# Fitting an antibody Fv to a bacterial SnoaL-like protein

The site on this bacterial SnoaL-like domain-containing protein poses a problem of mixed chemistry. Its strands and loops place aromatic and aliphatic side chains among acids, arginines and hydroxyls, so a binder has to cover nonpolar surface without stranding polar groups away from water. Every structure and binding effect described here is a computed prediction, however plausible, and none has been measured.

Target sequence, possibly one domain of the protein: MDGTHEGIVQAFRSRGFRPVYETSAITILTHPDHPGVEVRVGTVYVVIERDGREIYRIHHDRFDMAEALRRLGDPTTSPSSGTAESGEYT

Starting Fv: VH: EVQLVESGGGLVQPGGSLRLSCAASGFSITSYNIHWVRQAPGKGLEWVASINAKSGSTYYADSVKGRFTISADTSKNTAYLQMNSLRAEDTAVYYCARVGHLGDIPVGFDYWGQGTLVTVSS VL: DIQMTQSPSSLSASVGDRVTITCRASQSVSNDLAWYQQKPGKAPKLLIYSASSLQSGVPSRFSGSRSGTDFTLTISSLQPEDFATYYCQQFSFLRRVQFTFGQGTKVEIK

Structure prediction before any mutation:
């Protein structure tokens, strides 16, 4: 993993997320105060799911921890019905 | 061509030890996590252990924790399962498998070896 | 810990039949579920990943679906090569690393 991947993982760790599984391609993090949330830091994208529904997807180059936290804490700004936003952030 | 080949199975007495090998070809074990999955005769599949050979992170099922050690030698592109304090209930065919990726999405165990039999019997 | 309960444990069917196998998770596993086919003396083969995505090279008569914690594998028209044992497997990371398989469903010729 490159330094961008490690930096993003560290940003989530500093907010209490814990790495629970990793491959060479992805790191998966969870947080006890965010039940049902799975953060996947890949080689290109950060993806956050809640109960299998994607709520955030952003390219590493456009990653913003503040926006990620806002999506986790503000359900009125989350994509409805699991709409993917990958094309909108590239 | 992706291949995984297990070796090292055999007959062993309870309390004994064996080391299994999983030789990979067609991909680097630093790029895909390697898992051991076992199947007792006439029974279902049971996950045993996993390794990320690049980071060295390891994961174990409760049934083998403290007795089995998964490791990797990246220069030989090979993963190992050291099995100690063997019990009759460890008798199984042991498969190695890798977790696939489609971009950043895990795909499950997309390639498996043919298995190696471990028999624990007095 | 998450248990995966498959039903039925076995079934008998004829070539051409529609076959449905169900796997129930004891807790939410998100979409982190795969289906495998295993023939006697062979390693398992991945059929479905992410609950409903078809693995490359797998015939389109296989499909997967999810409703809550219930997952279904469907074979729309059973073929002779489909007589095998089928396993679901969860790999949710929401609690701890645990790759739990269902107990299997044996599909036999009637």
């Amino acid at each position: 993993m490159d330094g961008t991947h490690e930096g993003i993982v560290q940003a989530f760790r500093s907010r209490g997320f814990r790495p629970v599984y990793e491959t060479s391609a992805i790191t998966i993090l969870t947080h006890p105060d965010h039940p049902g949330v799975e953060v996947r830091v890949g080689t290109v994208y950060v993806v956050i799911e809640r109960d299998g529904r994607e709520i955030y997807r952003i390219h590493h180059d456009r990653f913003d921890m503040a926006e990620a936290l806002r999506r986790l804490g503000d359900p009125t700004t989350s994509p409805s019905s699991g709409t993917a936003e990958s094309g909108e952030y590239t | 061509e992706v291949q995984l080949v297990e070796s090292g199975g055999g007959l062993v007495q309870p309390g004994g030890s064996l080391r299994l090998s999983c030789a990979a070809s067609g991909f680097s074990i630093t790029s895909y996590n390697i898992h051991w999955v076992r199947q007792a005769p006439g029974k279902g599949l049971e996950w045993v252990a996993s390794i990320n050979a690049k980071s060295g992170s390891t994961y174990y099922a409760d049934s083998v924790k403290g007795r089995f050690t998964i490791s990797a030698d990246t220069s030989k592109n090979t993963a190992y399962l050291q099995m100690n304090s063997l019990r009759a209930e460890d008798t199984a065919v042991y498969y190695c498998a890798r977790v696939g990726h489609l971009g950043d999405i895990p795909v499950g165990f997309d390639y498996w070896g043919q298995g190696t039999l471990v028999t624990v019997s007095s | 810990d998450i248990q995966m309960t498959q039903s039925p444990s076995s079934l008998s069917a004829s070539v051409g039949d529609r076959v449905t196998i169900t796997c129930r998770a004891s807790q939410s596993v998100s979409n982190d579920l795969a289906w495998y086919q295993q023939k006697p003396g062979k390693a398992p083969k991945l059929l479905i990943y992410s609950a409903s995505s078809l693995q490359s090279g797998v015939p389109s008569r296989f499909s997967g679906s999810r409703s809550g914690t219930d997952f279904t594998l469907t074979i729309s028209s059973l073929q002779p090569e489909d007589f095998a044992t089928y396993y679901c497997q969860q790999f949710s990371f929401l609690r701890r690393v645990q790759f739990t398989f269902g107990q299997g469903t044996k599909v036999e010729i009637k």

HC and LC mark the binder's heavy and light chains, each numbered sequentially rather than by an antibody scheme. Residues without a chain label belong to the target. Each round modifies the template, the best design so far.

At the outset, HC CDR-H1 and CDR-H2 form hydrogen bonds along the target stretch from Y21 to S24. CDR-H3 reaches A25, I26 and the region around T43, while LC CDR-L3 lies against Y21, I28 and G36.

## Round 1: HC H101F

The predicted binding outcome for HC H101F, with the template as the point of comparison, is a wash. In CDR-H3, the histidine hydrogen-bonds to T23 and rests against A25. Phenylalanine gives up that bond and lies against T23 and I26 instead, while HC P106 loses its own contact with I26. Nonpolar contact may roughly repay the lost polar one. The starting design remains the template.

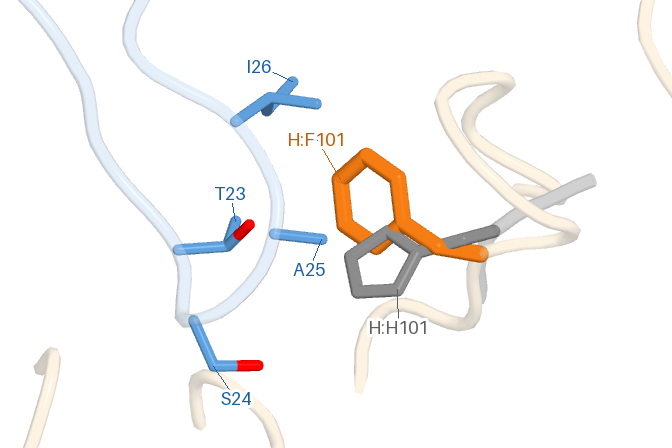
HC H101F beside target T23, S24, A25 and I26, with the old side chain in gray, the new one in orange and target residues in blue. Here and below, any dashes link polar atoms that lie close in one sampled model; a bond that most other predictions lack is treated as absent in the text.

## Round 2: HC S57N and LC F93Y

The variant with HC S57N and LC F93Y is predicted to be neither stronger nor weaker than the template. In CDR-H2, asparagine preserves the serine's hydrogen bond to E22 but not its packing there. In CDR-L3, tyrosine keeps the phenylalanine's contacts with Y21 and I28, adds V20 and E38, and makes a backbone hydrogen bond to T30. The pair is tolerated, though opposing effects could be cancelling. Neither substitution is kept.

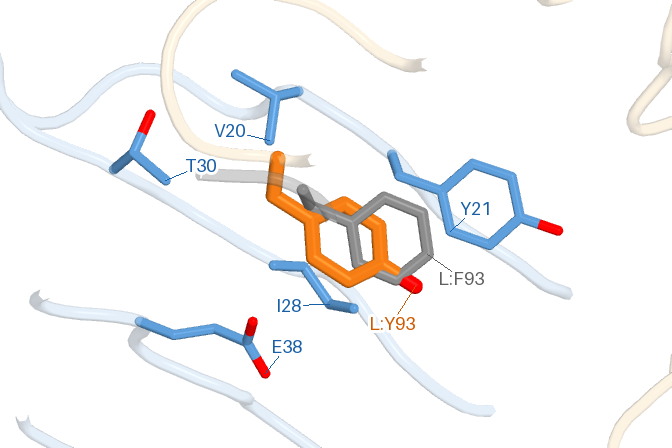
LC F93Y with target V20, Y21, I28, T30 and E38.

## Round 3: HC K54V

Once HC K54V is made, the modelled interaction is preserved as in the template. This CDR-H2 lysine only grazes M1, and valine has no lasting contact with the target. A backbone hydrogen bond appears between HC D104 and R40, without evident benefit. The lysine seems too peripheral for its charge to matter much, and the template stands.

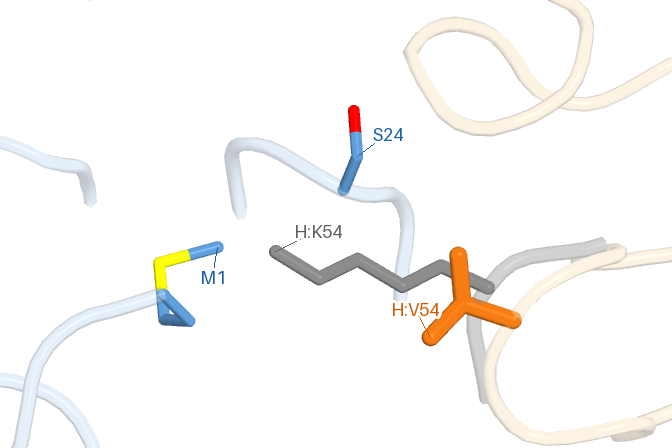
HC K54V with target M1 and S24.

## Round 4: HC S31L

Carrying HC S31L, the binder is expected to attach about as firmly as the template. This CDR-H1 position bonds to S24 through its backbone, which leucine does as well as serine. The larger side chain finds no new partner, which probably explains the indifference. The serine stays.

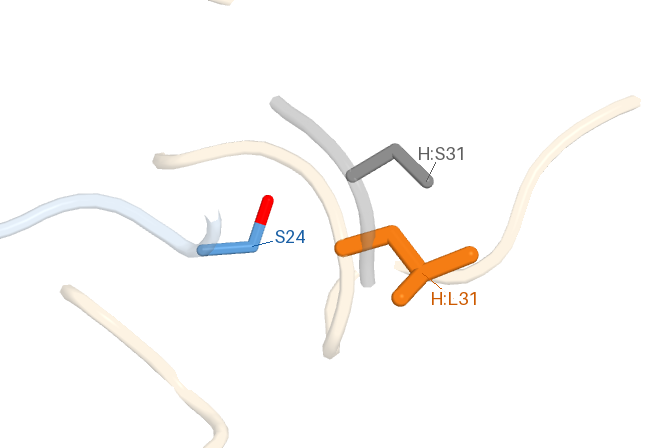
HC S31L next to target S24.

## Round 5: HC G103L

For HC G103L, the computed outcome against the template is a gain in binding. Glycine at this CDR-H3 position has no sustained target contact, whereas leucine settles against V44 and Y45. Its neighbor HC D104 leaves G42 and T43 and engages R40 through a salt bridge and a backbone hydrogen bond, and HC H101 reaches I26.

Covering unused hydrophobic surface is a likely source of the gain, perhaps helped by the new charge pair. This variant becomes the template.

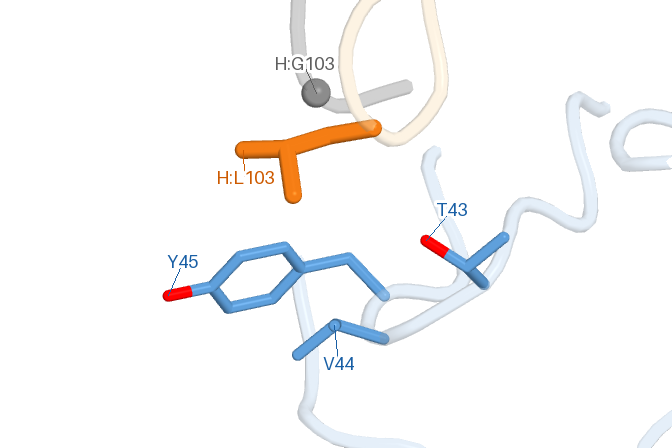
HC G103L with target T43, V44 and Y45.

## Round 6: HC P106L and LC F91M

Built from the new template, the variant with HC P106L and LC F91M is predicted to be the stronger binder by a wide margin. The CDR-H3 proline lies against I26 and I28, and leucine instead spans I26 and Y21. Neither phenylalanine nor methionine at LC 91, in CDR-L3, holds a contact with the target. Elsewhere, LC D32 forms a salt bridge with R40 and LC F93 reaches E38, while LC S30 and LC N31 lose their hydrogen bonds to the G52 backbone.

Leucine may fit this nonpolar patch better, and methionine may help the loops settle, but the two effects cannot be separated. Both substitutions are carried forward.

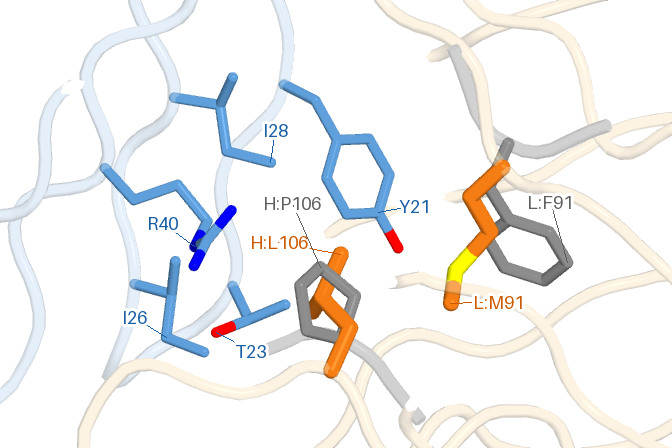
HC P106L and LC F91M with target Y21, T23, I26, I28 and R40.

## Round 7: LC F93I

With LC F93I in place, the predicted interaction is severely undermined. Isoleucine retains the phenylalanine's contacts with Y21, I28 and E38 and even adds V20, so its own partners do not explain the loss. Nearby, the salt bridge from LC D32 to R40 disappears, as does the contact of LC L94 with G36, although LC S30 gains a hydrogen bond to E49. A branched side chain may seat the light chain differently from a flat ring. The template keeps phenylalanine.

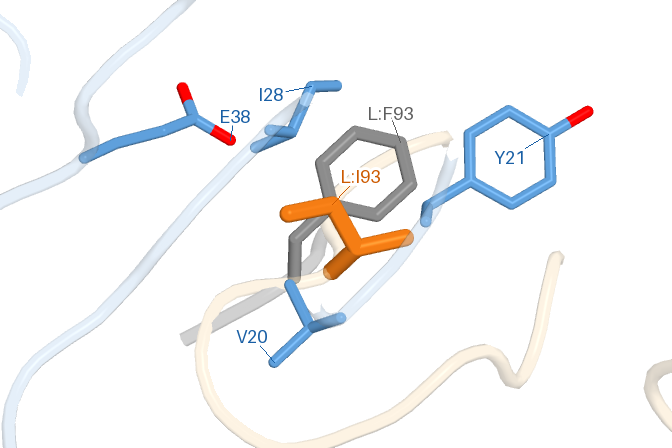
LC F93I among target V20, Y21, I28 and E38.

## Round 8: HC N33K

Carrying HC N33K, the binder is expected to attach far less firmly. The CDR-H1 asparagine hydrogen-bonds to Y21 and the E22 backbone while resting against T23. The lysine variant yields no reliable binding geometry, so its contacts cannot be described. A long, charged side chain plausibly cannot replace a compact amide that both donates and accepts hydrogen bonds. The substitution is dropped.

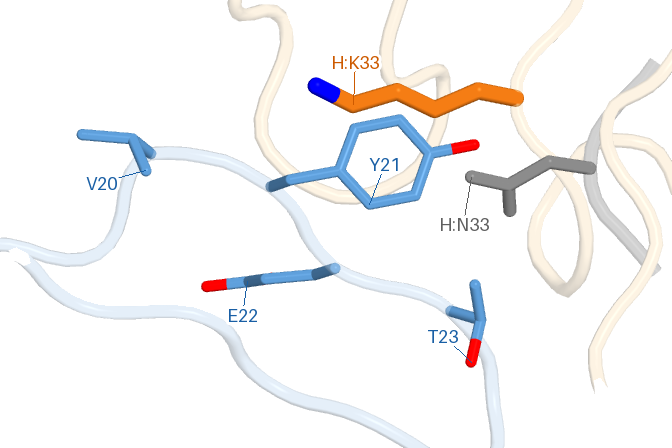
HC N33K with target V20, Y21, E22 and T23.

## Round 9: LC F93L

Measured only in prediction against the template, LC F93L is a large loss. Leucine still meets Y21 and I28 but no longer E38. HC L106 picks up I28, and the salt bridge between LC D32 and R40 again disappears.

Both aliphatic replacements fare badly, whereas tyrosine is tolerated in round 2, on an earlier template and with a second substitution. This suggests that the position needs an aromatic shape as well as hydrophobicity. The template is unchanged.

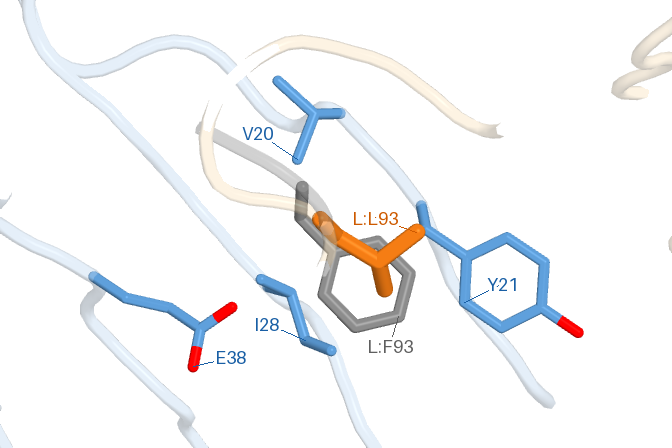
LC F93L among target V20, Y21, I28 and E38.

## Round 10: HC N33Y

The HC N33Y variant is modelled as a much weaker binder than the template. As with lysine, the complex has no trustworthy arrangement, and nothing can be said to replace the asparagine's contacts with Y21, E22 and T23. Tyrosine is neutral, so charge alone cannot explain both results. Excess size and loss of the amide's bonding geometry fit both. Asparagine stays.

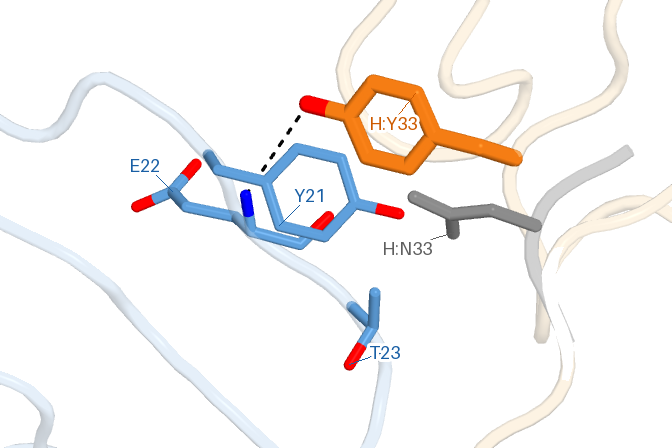
HC N33Y with target Y21, E22 and T23.

## Round 11: HC V99L

Once HC V99L is made, the computed interaction is strengthened. Valine in CDR-H3 only brushes Y21, while the longer leucine sits against it, and HC S50 gains a hydrogen bond to the same tyrosine. In exchange, HC L106 releases Y21, HC H101 releases I26 and LC F93 releases E38. A closer fit around Y21 apparently outweighs these losses. This variant is the new template.

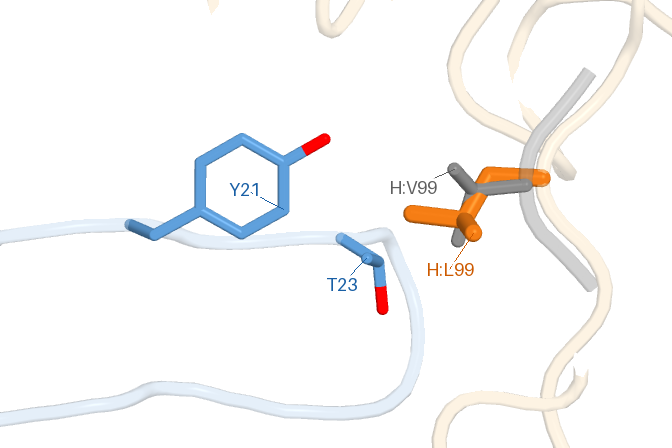
HC V99L with target Y21 and T23.

## Round 12: LC S28N

Carrying LC S28N, the binder is predicted to attach with about equal firmness. The CDR-L1 serine rests against D51, and asparagine makes only glancing contact there. This contact with a target loop seems to contribute little, and the template is retained.

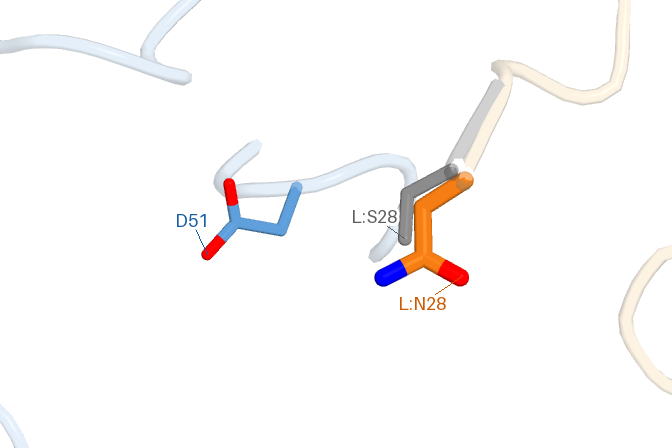
LC S28N beside target D51.

## Round 13: HC L106E

Relative to the template, the predicted outcome for HC L106E is a heavy loss. Glutamate keeps the leucine's contact with I26 and adds a hydrogen bond to T23, and new bonds form from HC H101 to S24 and from HC D104 to the T43 backbone. However, HC H35 and HC S50 lose their hydrogen bonds to Y21, and HC L103 comes away from V44.

A carboxylate is costly to strip of water beside a hydrophobic patch, and accommodating it may disturb the fit around Y21. Leucine is kept.

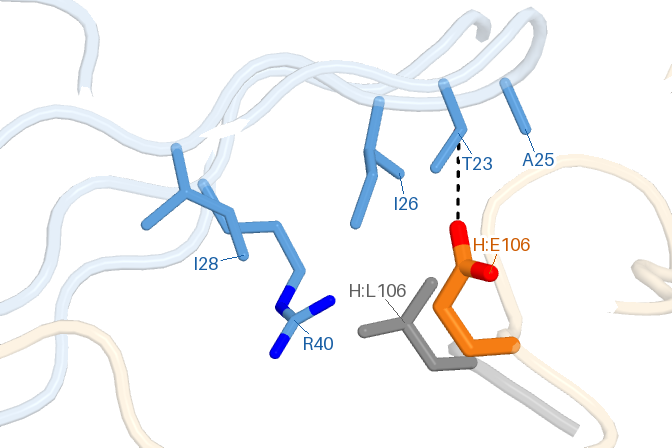
HC L106E with target T23, A25, I26, I28 and R40.

## Round 14: HC S55N

The HC S55N variant is computed to bind neither more strongly nor more weakly than the template. Asparagine takes over the CDR-H2 serine's hydrogen bond to E22. HC S57 loses its bond to that glutamate, while HC H101 gains one to S24. Either small donor appears to serve here, and the substitution is not adopted.

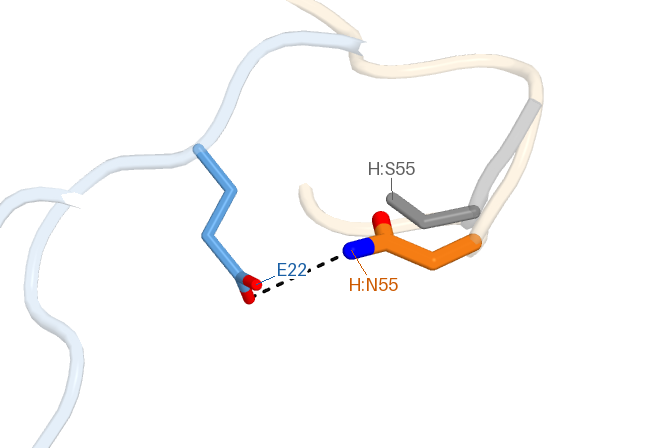
HC S55N next to target E22.

## Round 15: HC Y59R and HC L106N

Once HC Y59R and HC L106N are made, the predicted interaction is badly undermined. In the template, the CDR-H2 tyrosine lies against Y21 and bonds to the E22 backbone, and the CDR-H3 leucine covers I26. The variant has no dependable modelled placement on the target. Both substitutions put strongly polar groups where nonpolar surfaces meet, which may explain the result, but neither can be blamed alone. Both are discarded.

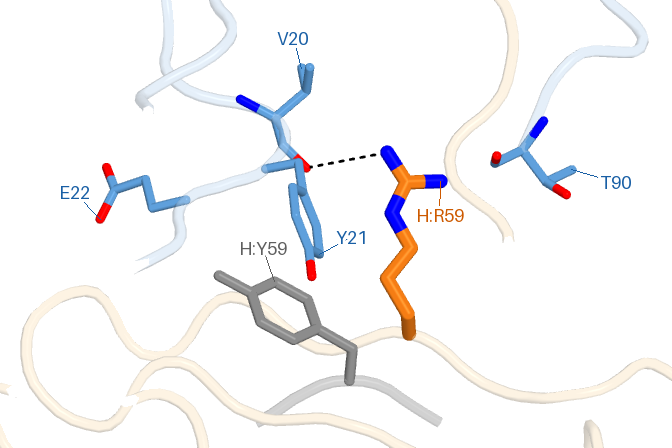
HC Y59R with target V20, Y21, E22 and T90.

## Round 16: LC L94V

With LC L94V, the binder is expected to hold on about as firmly as the template. The CDR-L3 leucine touches G36 and E38, and the shorter valine keeps only G36. The contact with E38 seems dispensable at this position. The template does not change.

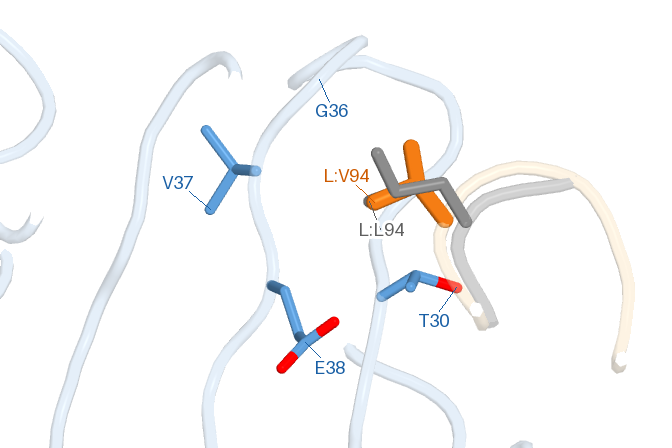
LC L94V with target T30, G36, V37 and E38.

## Round 17: LC S28D

The modelled binding outcome for LC S28D, compared with the template, is a wash. Aspartate only skims D51, where serine lies against it. Two neighboring acids might repel, but no clear penalty emerges, perhaps because they meet so loosely. As with asparagine, the position appears permissive, and serine stays.

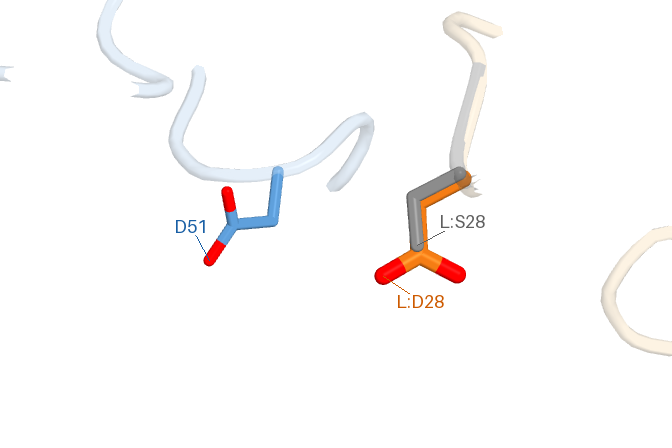
LC S28D beside target D51.

## The resulting design

The best design is the template from round 11, which carries HC V99L, HC G103L, HC P106L and LC F91M. It is predicted to bind far better than the starting Fv, and its interface is modelled with confidence.

Final Fv: VH: EVQLVESGGGLVQPGGSLRLSCAASGFSITSYNIHWVRQAPGKGLEWVASINAKSGSTYYADSVKGRFTISADTSKNTAYLQMNSLRAEDTAVYYCARLGHLLDILVGFDYWGQGTLVTVSS VL: DIQMTQSPSSLSASVGDRVTITCRASQSVSNDLAWYQQKPGKAPKLLIYSASSLQSGVPSRFSGSRSGTDFTLTISSLQPEDFATYYCQQMSFLRRVQFTFGQGTKVEIK

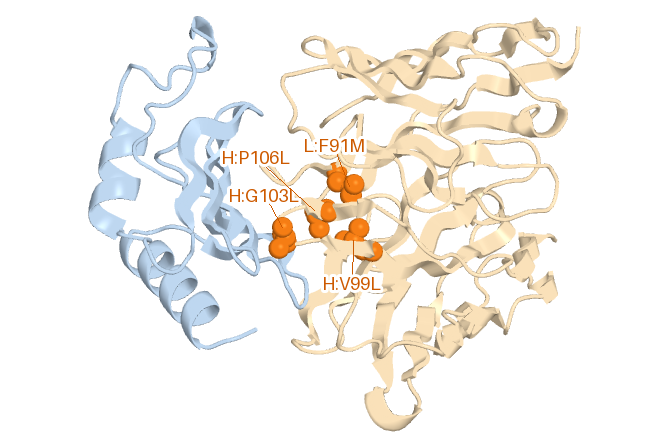
The whole final complex, with the target in pale blue, the binder in pale orange and side chains that differ from the start as orange spheres.

## What the target asks of a binder

The predictions favor an interface centered on Y21. HC Y59, HC L99, LC F93, LC V97 and LC F99 enclose its ring, while HC N33, HC H35 and HC S50 hydrogen-bond to it. Next to it, E22 takes bonds from small polar CDR-H2 residues at HC 52, 55 and 57.

In CDR-H3, the models favor leucine at HC 99 against Y21 and at HC 103 against V44. They also favor leucine at HC 106 against I26, although that gain comes jointly with LC F91M. Acids suit the target's arginines: in the final model LC D32 pairs with R40, despite lying near E38, and HC D104 pairs with R57. Neither acid is tested by substitution.

The predictions argue against long or bulky replacements for HC N33, aliphatic replacements for LC F93 and a carboxylate at HC 106, and against combining HC Y59R with HC L106N. The substitutions tried at HC 31, 54, 55 and 101 and LC 28 and 94 make little difference. Overall, the predictions favor nonpolar side chains that fit the hydrophobic patches while leaving the hydrogen bonds around Y21 and E22 intact.